A minibinder for a HicB family antitoxin

The surface covered by this binder lay on a HicB family antitoxin, part of a toxin-antitoxin system. It consisted of strands bearing aromatic and aliphatic side chains, bordered by a partly hydrophobic helix and a lysine-bearing loop. Every structure and outcome described here was computed by prediction, and none was confirmed by experiment.

Target sequence: MRYVYPAVFTPEENGQFTVNFPDLESCYTCGDDLVDALYMAEDVLAMTLVSYENNSTPIPTPSKKLSLEDGEFQNFIVCDTDSYRKQNIFIH

Starting binder, 89 residues: MESVKEKIDRLNNLLERANDLIYEFLDASGKEREALEEEVYETLEEIFDLIEELKRLAEEEKYKKAVKIAEEFAEYTKSTFEKIVEMYQ

Predicted structure:
Amino acid sequence: MRYVYPAVFTPEENGQFTVNFPDLESCYTCGDDLVDALYMAEDVLAMTLVSYENNSTPIPTPSKKLSLEDGEFQNFIVCDTDSYRKQNIFIH
Amino acid sequence: MESVKEKIDRLNNLLERANDLIYEFLDASGKEREALEEEVYETLEEIFDLIEELKRLAEEEKYKKAVKIAEEFAEYTKSTFEKIVEMYQ
């Protein structure tokens, strides 16, 4: 299935980004730069939602508006759990 | 009259507006969704035009870095919005 969730990106002093999904419990990652953080965000979102699907966990409704603190940025992340399953046999 | 810093502040406000319009697009349907799609692309065009202007004007390293980060967010936002539009076709 395809999903869209907002993610919060926080720039760090060393040039890294941390990424958090407010609508998904314990769904976060980081990247060495923004491009890496975007790829890592797509991966962690897909992995989390595959786990929800496998466990029949109710899929949270994406937030309509996030409250951002100074220095935080938001982007939407799209994933496809069917594509992720085909590429990642470790999560049967 | 608008300083480089003021242009960067306006750029950040435009990025926030693009995200707000995408939120509205996800919640809309029919003609409202079509109009919002057009507004998102118009906002992104304004963002990219301002980015190109800032590339010419920004001299301090802190402003060059801010413009580079904003450009990366804008490019990703455009690519992601194209995927979102495909989901609703």
């Amino acid at each position: 299935m395809r999903y869209v969730y907002p993610a919060v990106f926080t720039p760090e002093e060393n040039g890294q980004f941390t990424v958090n999904f407010p609508d998904l419990e314990s769904c976060y990652t980081c990247g060495d730069d923004l491009v890496d953080a975007l790829y890592m965000a797509e991966d962690v979102l897909a992995m989390t939602l595959v786990s929800y699907e496998n466990n029949s966990t109710p899929i949270p409704t994406p937030s309509k508006k996030l409250s951002l603190e100074d220095g935080e940025f938001q982007n939407f992340i799209v994933c496809d759990t069917d594509s992720y399953r085909k590429q990642n046999i470790f999560i049967h | 009259m608008e300083s480089v810093k003021e242009k960067i502040d306006r750029l950040n406000n435009l990025l926030e507006r693009a995200n707000d319009l995408i939120y509205e697009f996800l919640d809309a349907s029919g003609k409202e969704r079509e109009a919002l799609e057009e507004e998102v692309y118009e906002t992104l065009e304004e963002i990219f035009d301002l980015i190109e202007e800032l590339k010419r004007l920004a001299e301090e390293e802190k402003y060059k870095k801010a413009v580079k980060i904003a450009e990366e967010f804008a490019e990703y936002t455009k690519s992601t919005f194209e995927k979102i539009v495909e989901m609703y076709q």

The binder's first helix lay over target F76 and the loop carrying K64 and K65. Its third helix ran from target L34 across the strands to R2. Each variant was made from the best design so far, called the parent, and compared with it.

The first variant combined N19Q and Y23R in the first helix. Binder N19 had hydrogen-bonded to the backbone of target Q74 and touched F76, while Y23 had rested on target K64, K65 and F76 and bonded to Q74. The variant performed about as well as the parent in silico and was not kept. Q19 bonded to target N75, and R23 retained the tyrosine's packing partners while bonding to the target's K64 backbone. Arginine's long stem may have stood in for the ring.

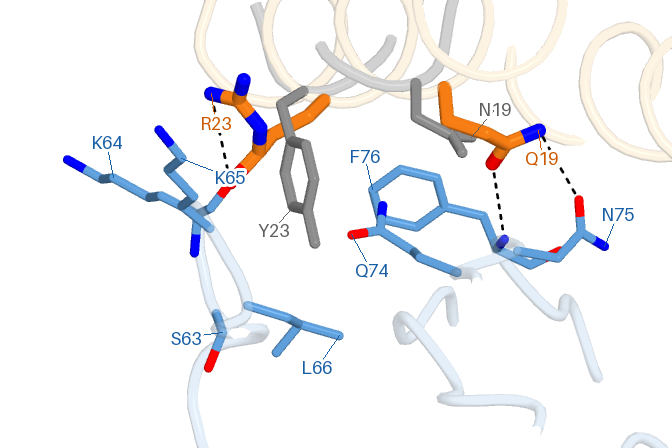
Y23R and N19Q beside target K64, K65, Q74, N75 and F76, with old side chains in gray, new ones in orange and target residues in blue. Only one of the repeated predictions is pictured each time, with dashes for its possible hydrogen bonds; the discussion ignores those that don't recur across predictions.

Next, N19Q was paired with I22W. Binder I22, like N19, had lain against target F76. The pair was expected to hurt. The binder could not be placed reliably on the target, so there were no new contacts to interpret, although crowding by the bulky tryptophan was one possibility.

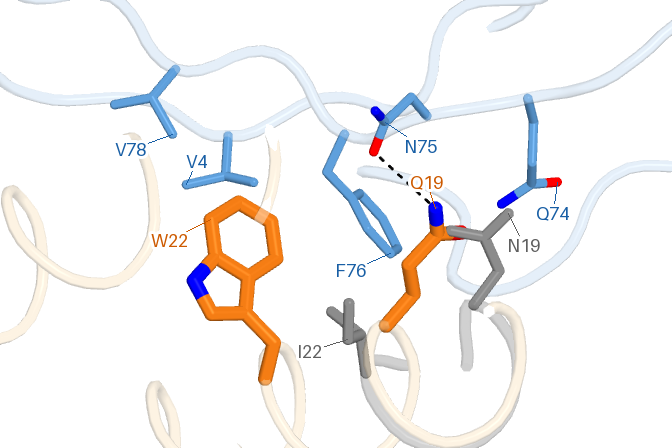
N19Q and I22W near target V4, Q74, N75, F76 and V78.

L26S changed a first-helix leucine that had only grazed target F76. This variant underperformed in silico, and its position on the target was uncertain. A leucine with so little direct contact may have supported neighboring side chains or the packing of the binder's helices, which a small polar serine would do poorly.

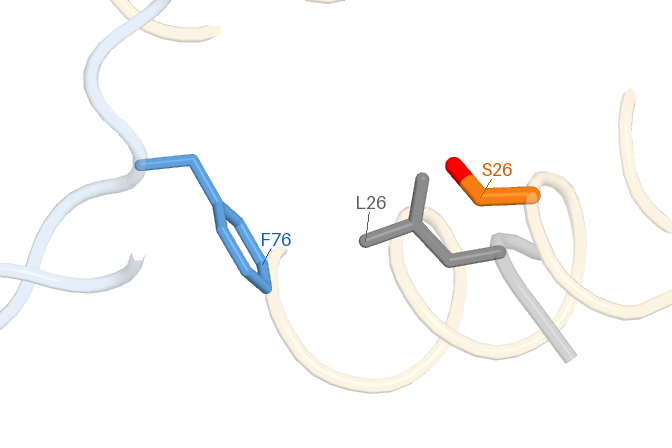
L26S beside target F76.

In the third helix, F73L replaced a binder phenylalanine that had touched target F9, F17, L34, N75 and the target's own F73. It outperformed the parent in silico by a wide margin and was carried forward. The leucine touched only target L34 and F73, while binder Y76 gained packing against target E42, and binder K83 against target V78. A smaller hydrophobic side chain probably let the helix settle better, showing that touching more residues need not mean a better fit.

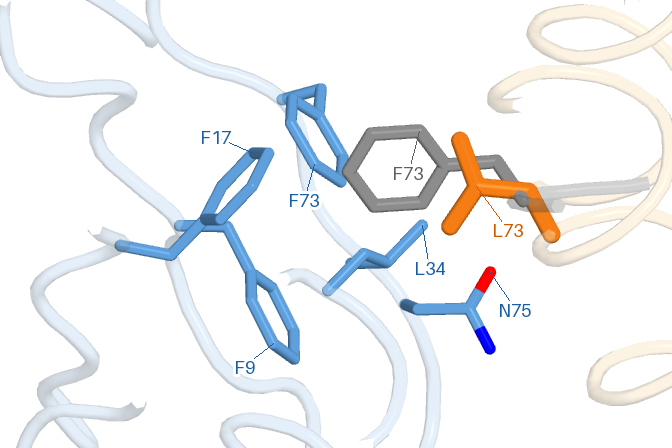
Binder F73L among target F9, F17, L34, F73 and N75.

D20P and I22M then altered the first helix, where D20 had formed a salt bridge with target K65 and I22 had contacted target F76. Together they were expected to hurt badly. M22 still reached target F76, but P20 made no stable contact. Proline removed the charge and, lacking a backbone amide hydrogen, probably disturbed the helix, though its effect was not separated from the methionine's.

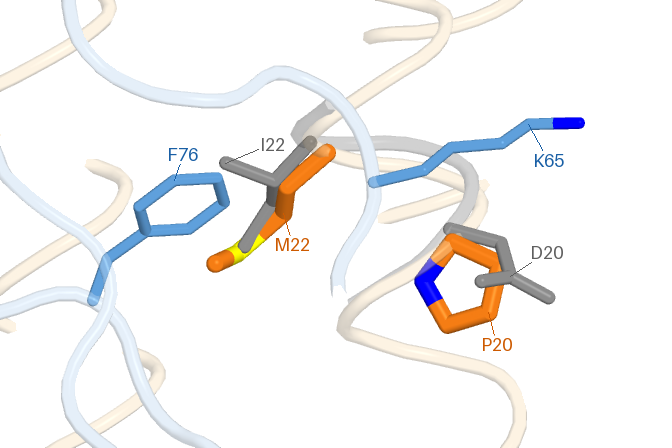
I22M and D20P with target K65 and F76.

Another variant joined L73Q with Y76P. Binder L73 had touched target L34 and F73, and Y76 had lain against target L38, E42 and I77, hydrogen-bonding to E42. It underperformed severely in silico. Q73 lost target L34, P76 lost target E42 and I77, and binder T77 no longer bonded to target N75. A polar group in a hydrophobic site and a proline within a helix were both plausible causes.

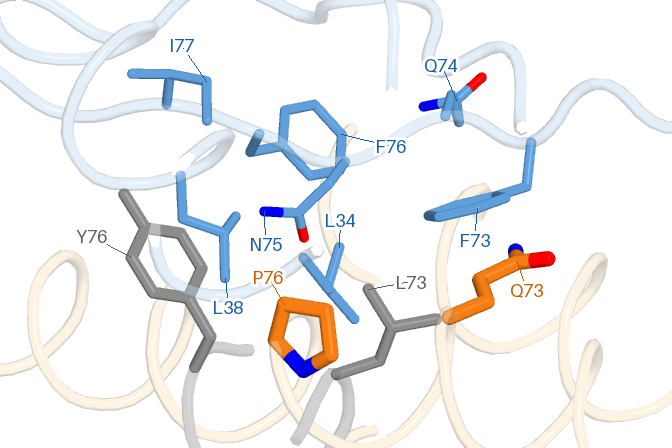
Y76P and L73Q near target L34, L38, F73, N75 and I77.

N19Q was next combined with E72L. In this parent, N19 had only brushed target Q74, N75 and F76, and third-helix E72 had touched target V35. The combination was expected to help and became the parent. Q19 lay against target Q74 and N75, hydrogen-bonding to Q74 and the F76 backbone, while L72 covered target L34 and V35. The longer amide seemed to reach the strand better, and leucine suited the nonpolar patch, but neither could be credited alone.

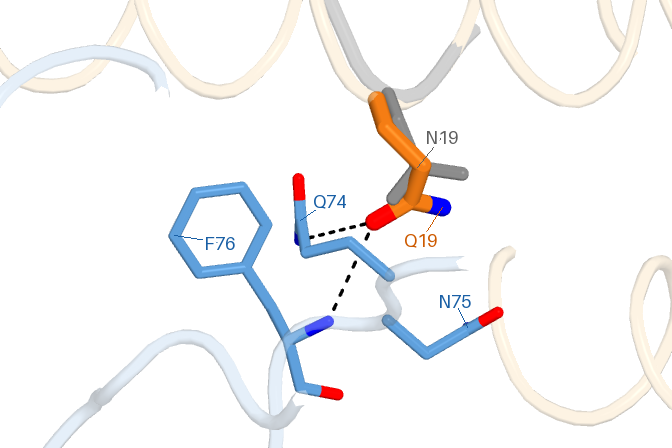
N19Q beside target Q74, N75 and F76.

D20W and L72W put tryptophan into both contacting helices. Binder D20 had packed and paired with target K65, and L72 had covered target L34 and V35. In silico, the variant greatly underperformed. W20 found no lasting contact, and W72 kept only target V35. The missing salt bridge, an awkwardly large ring at position 72, or both could have been responsible.

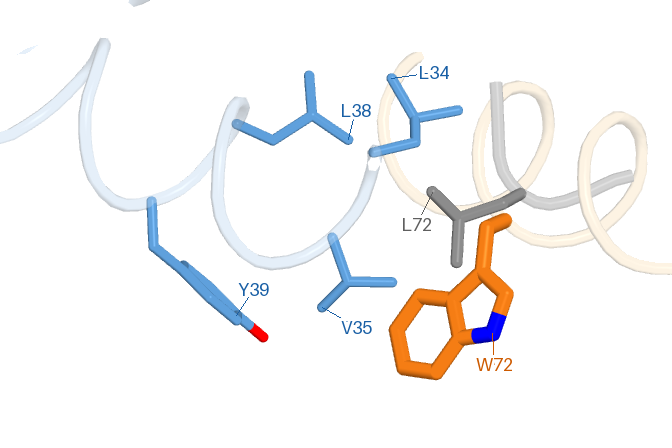
L72W near target L34, V35, L38 and Y39.

D20E lengthened the binder's partner for target K65, while M87Y replaced a third-helix methionine that had touched target R2 and Y3. These substitutions were expected to hurt considerably. E20 preserved the salt bridge, but Y87 touched only target R2. Binder E86 lost its salt bridge to that arginine, and binder Y23 lost target Q74. The cost may thus have come partly from disturbing neighbors.

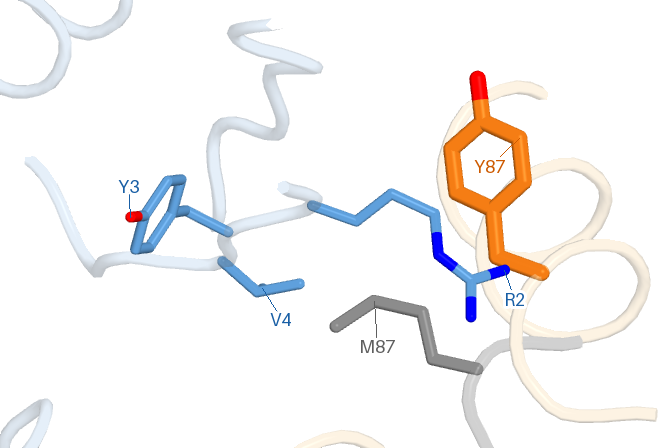
M87Y with target R2, Y3 and V4.

T80A shortened a third-helix threonine that had rested on target F76 and V78. The variant underperformed in silico. Alanine kept both partners, but despite some gains elsewhere, binder D20 and Y23 lost packing against target K65, and Y23 also left target P6. The binder may have shifted a little; the local contacts did not explain the result.

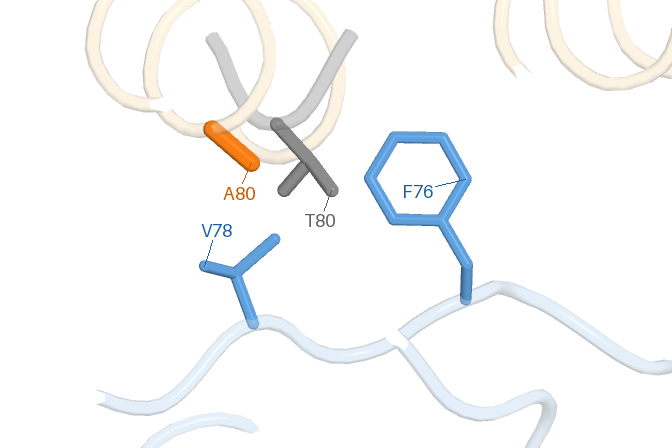
T80A beside target F76 and V78.

Q19Y replaced the binder glutamine that had bonded to target Q74 and the F76 backbone. It was expected to hurt. Tyrosine lay against target Q74, N75 and F76 and still bonded to Q74, but the backbone bond disappeared, as did some packing by binder D20 and Y23. The ring probably could not reproduce the amide's geometry against the strand.

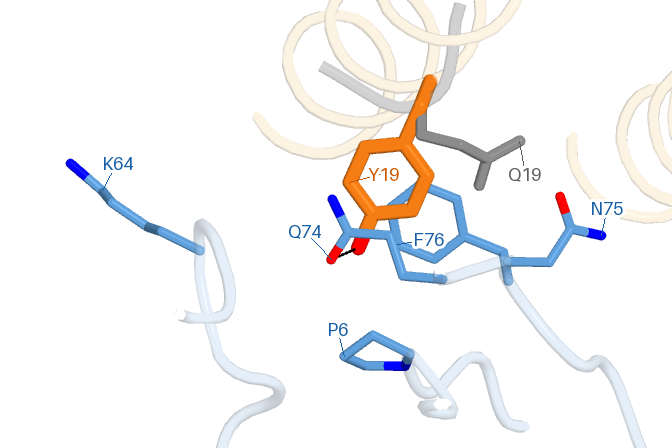
Q19Y near target P6, K64, Q74, N75 and F76.

Y23H came with K83Q. Binder Y23 had touched target P6, K64, K65, Q74 and F76, and K83 had touched target V78. The variant was level with the parent in silico, and the parent stayed. H23 kept much of the packing and the bond to target Q74, adding bonds to the target backbone at S63 and K64. Q83 made little contact, and binder D20 lost its salt bridge, so gains and losses may have cancelled.

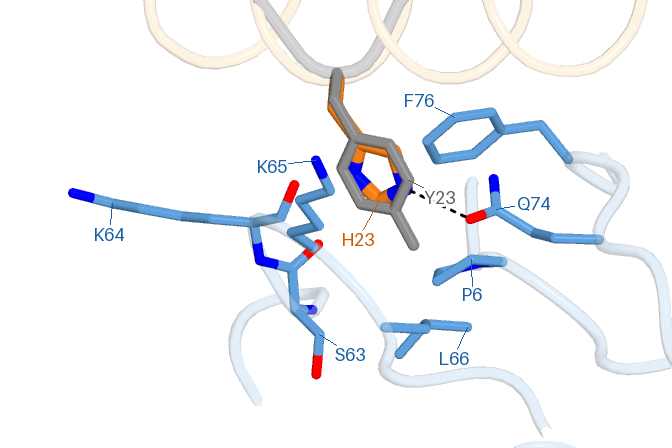
Y23H among target P6, S63, K64, K65, Q74 and F76.

Q19N and T80A shortened two binder side chains together. Q19 had bonded to target Q74 and F76, and T80 had met target F76 and V78. The pair underperformed in silico. Both new residues only skimmed their former partners, consistent with insufficient reach. Since T80A had also underperformed alone, the asparagine's share was unclear.

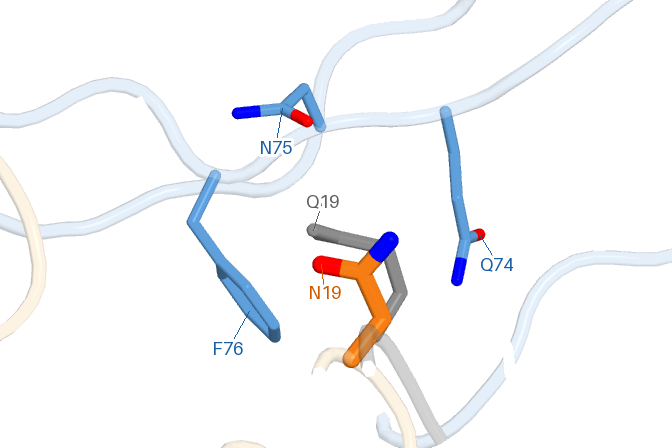
Q19N with target Q74, N75 and F76.

Y23D and L73K introduced charges where binder Y23 had spanned the target's lysine loop and nearby strands, and L73 had met target L34 and F73. The change was expected to hurt. D23 retained only target K64 and F76, and K73 only target F73. Reduced nonpolar packing at either site was a likely reason, even though the aspartate lay near positive charges.

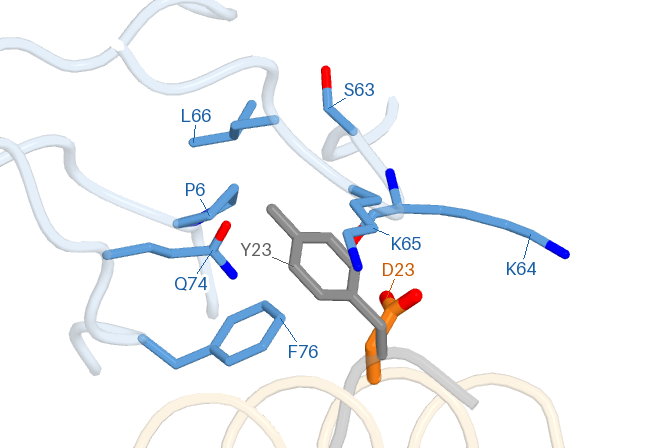
Y23D near target P6, K64, K65, Q74 and F76.

Y63D was combined with T80A in the third helix. Binder Y63 had made no stable target contact, whereas T80 had touched target F76 and V78. This variant outperformed the parent in silico, and both substitutions were kept. D63 also lacked stable contact, and A80 scarcely met the target. Binder I69 gained target L34 and Y76 bonded to the target's V78 backbone, while binder Y23 lost its bond to target Q74. Because T80A alone had underperformed on the same parent, the gain pointed to Y63D, at least alongside alanine. Its effect was presumably indirect, as no contact of its own explained it.

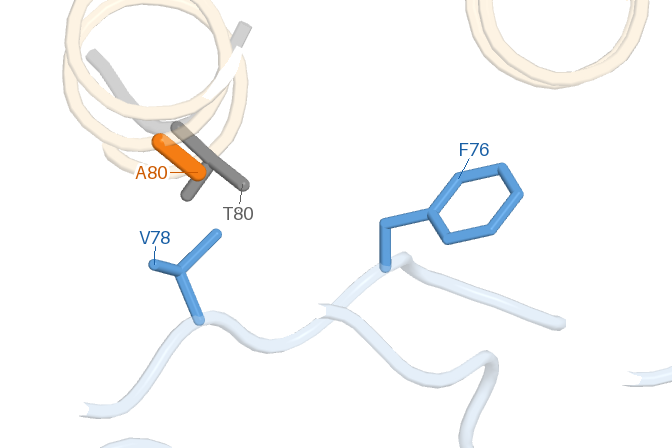
T80A with target F76 and V78.

I69R and E82K added positive charge to the third helix. I69 had leaned on target L34, and E82 had no regular partner on the target. The variant was expected to hurt greatly. R69 touched target L34 and F73, and K82 remained unengaged. Farther away, binder D20 lost its salt bridge, and Q19 traded its bond to target Q74 for one to N75. Arginine beside a hydrophobic patch, or the overall change in charge, may have displaced the binder.

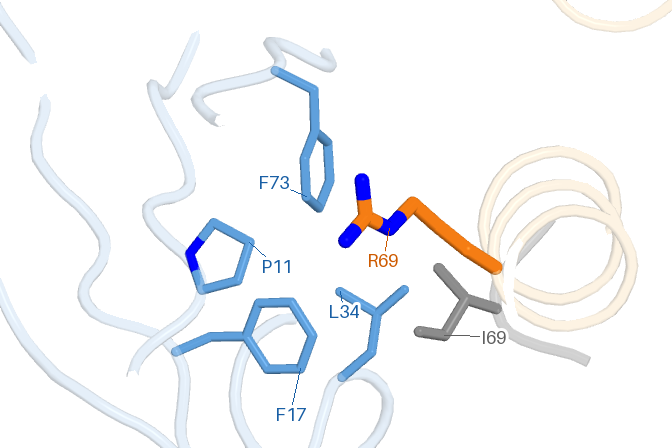
I69R near target P11, F17, L34 and F73.

D27E and L72E changed a first-helix aspartate that had formed a salt bridge with target K64 and the leucine that had covered target L34 and V35. The result underperformed in silico. E27 kept the bridge, but binder positions 69 and 72 both lost target L34, and the links from Q19 to target Q74 and from D20 to target K65 weakened. Poorer cover of the hydrophobic patch was a reasonable explanation, although neither substitution was tested alone.

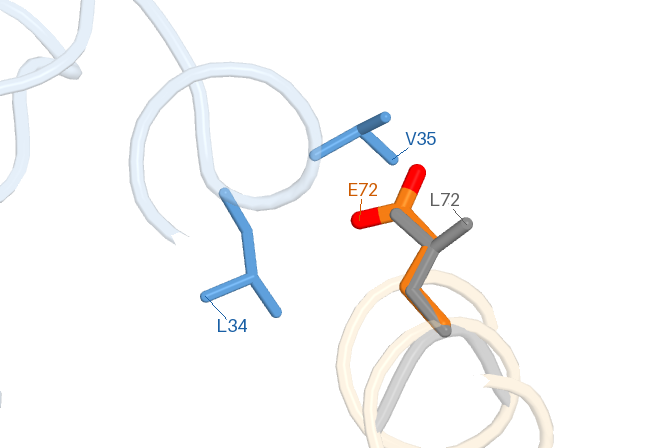
L72E beside target L34 and V35.

The best design overall was therefore the variant that added Y63D and T80A to the earlier F73L, N19Q and E72L. It far outperformed the starting binder in silico, and its interface was predicted with confidence.

Final sequence: MESVKEKIDRLNNLLERAQDLIYEFLDASGKEREALEEEVYETLEEIFDLIEELKRLAEEEKDKKAVKIAELLAEYTKSAFEKIVEMYQ

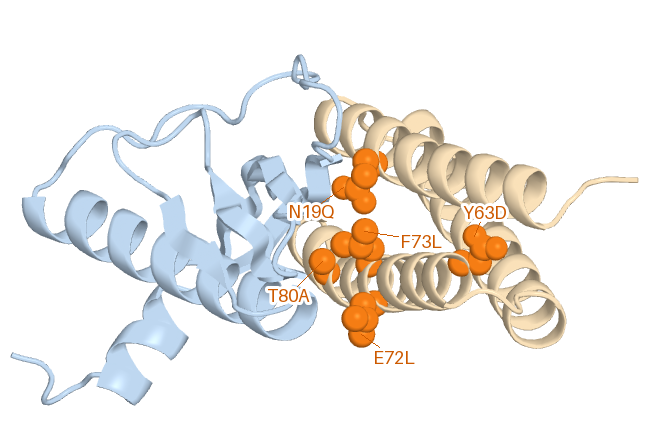
The final complex, with the target in pale blue, the binder in pale orange and side chains that differ from the start as orange spheres.

For this target, the predictions favored medium-sized aliphatic side chains at binder positions 69, 72 and 73, covering target L34, V35 and F73. Leucine at 73 had the clearest individual support. Farther along that helix, binder Y76 combined packing on target L38 and I77 with a hydrogen bond to E42, and T77 bonded to target N75. Nonpolar I84 and M87 covered target V4, and acidic E86 paired with target R2. Alanine at binder position 80 was favored only in company with aspartate at 63.

On the first helix, the preferred arrangement had glutamine at 19 bonding to the target strand, hydrophobic residues at 22 and 26 against target F76, and acids at 20 and 27 facing target K65 and K64. Binder position 23 appeared to accept tyrosine, histidine or arginine, each able to pack and hydrogen-bond. The predictions argued against serine at binder position 26 and tyrosine at 19. With less certainty, because these substitutions came in pairs, they also disfavored proline in the contacting helices, large aromatic rings at 20, 22, 72 or 87, aspartate at 23, and charged or polar side chains over the hydrophobic patch around target L34.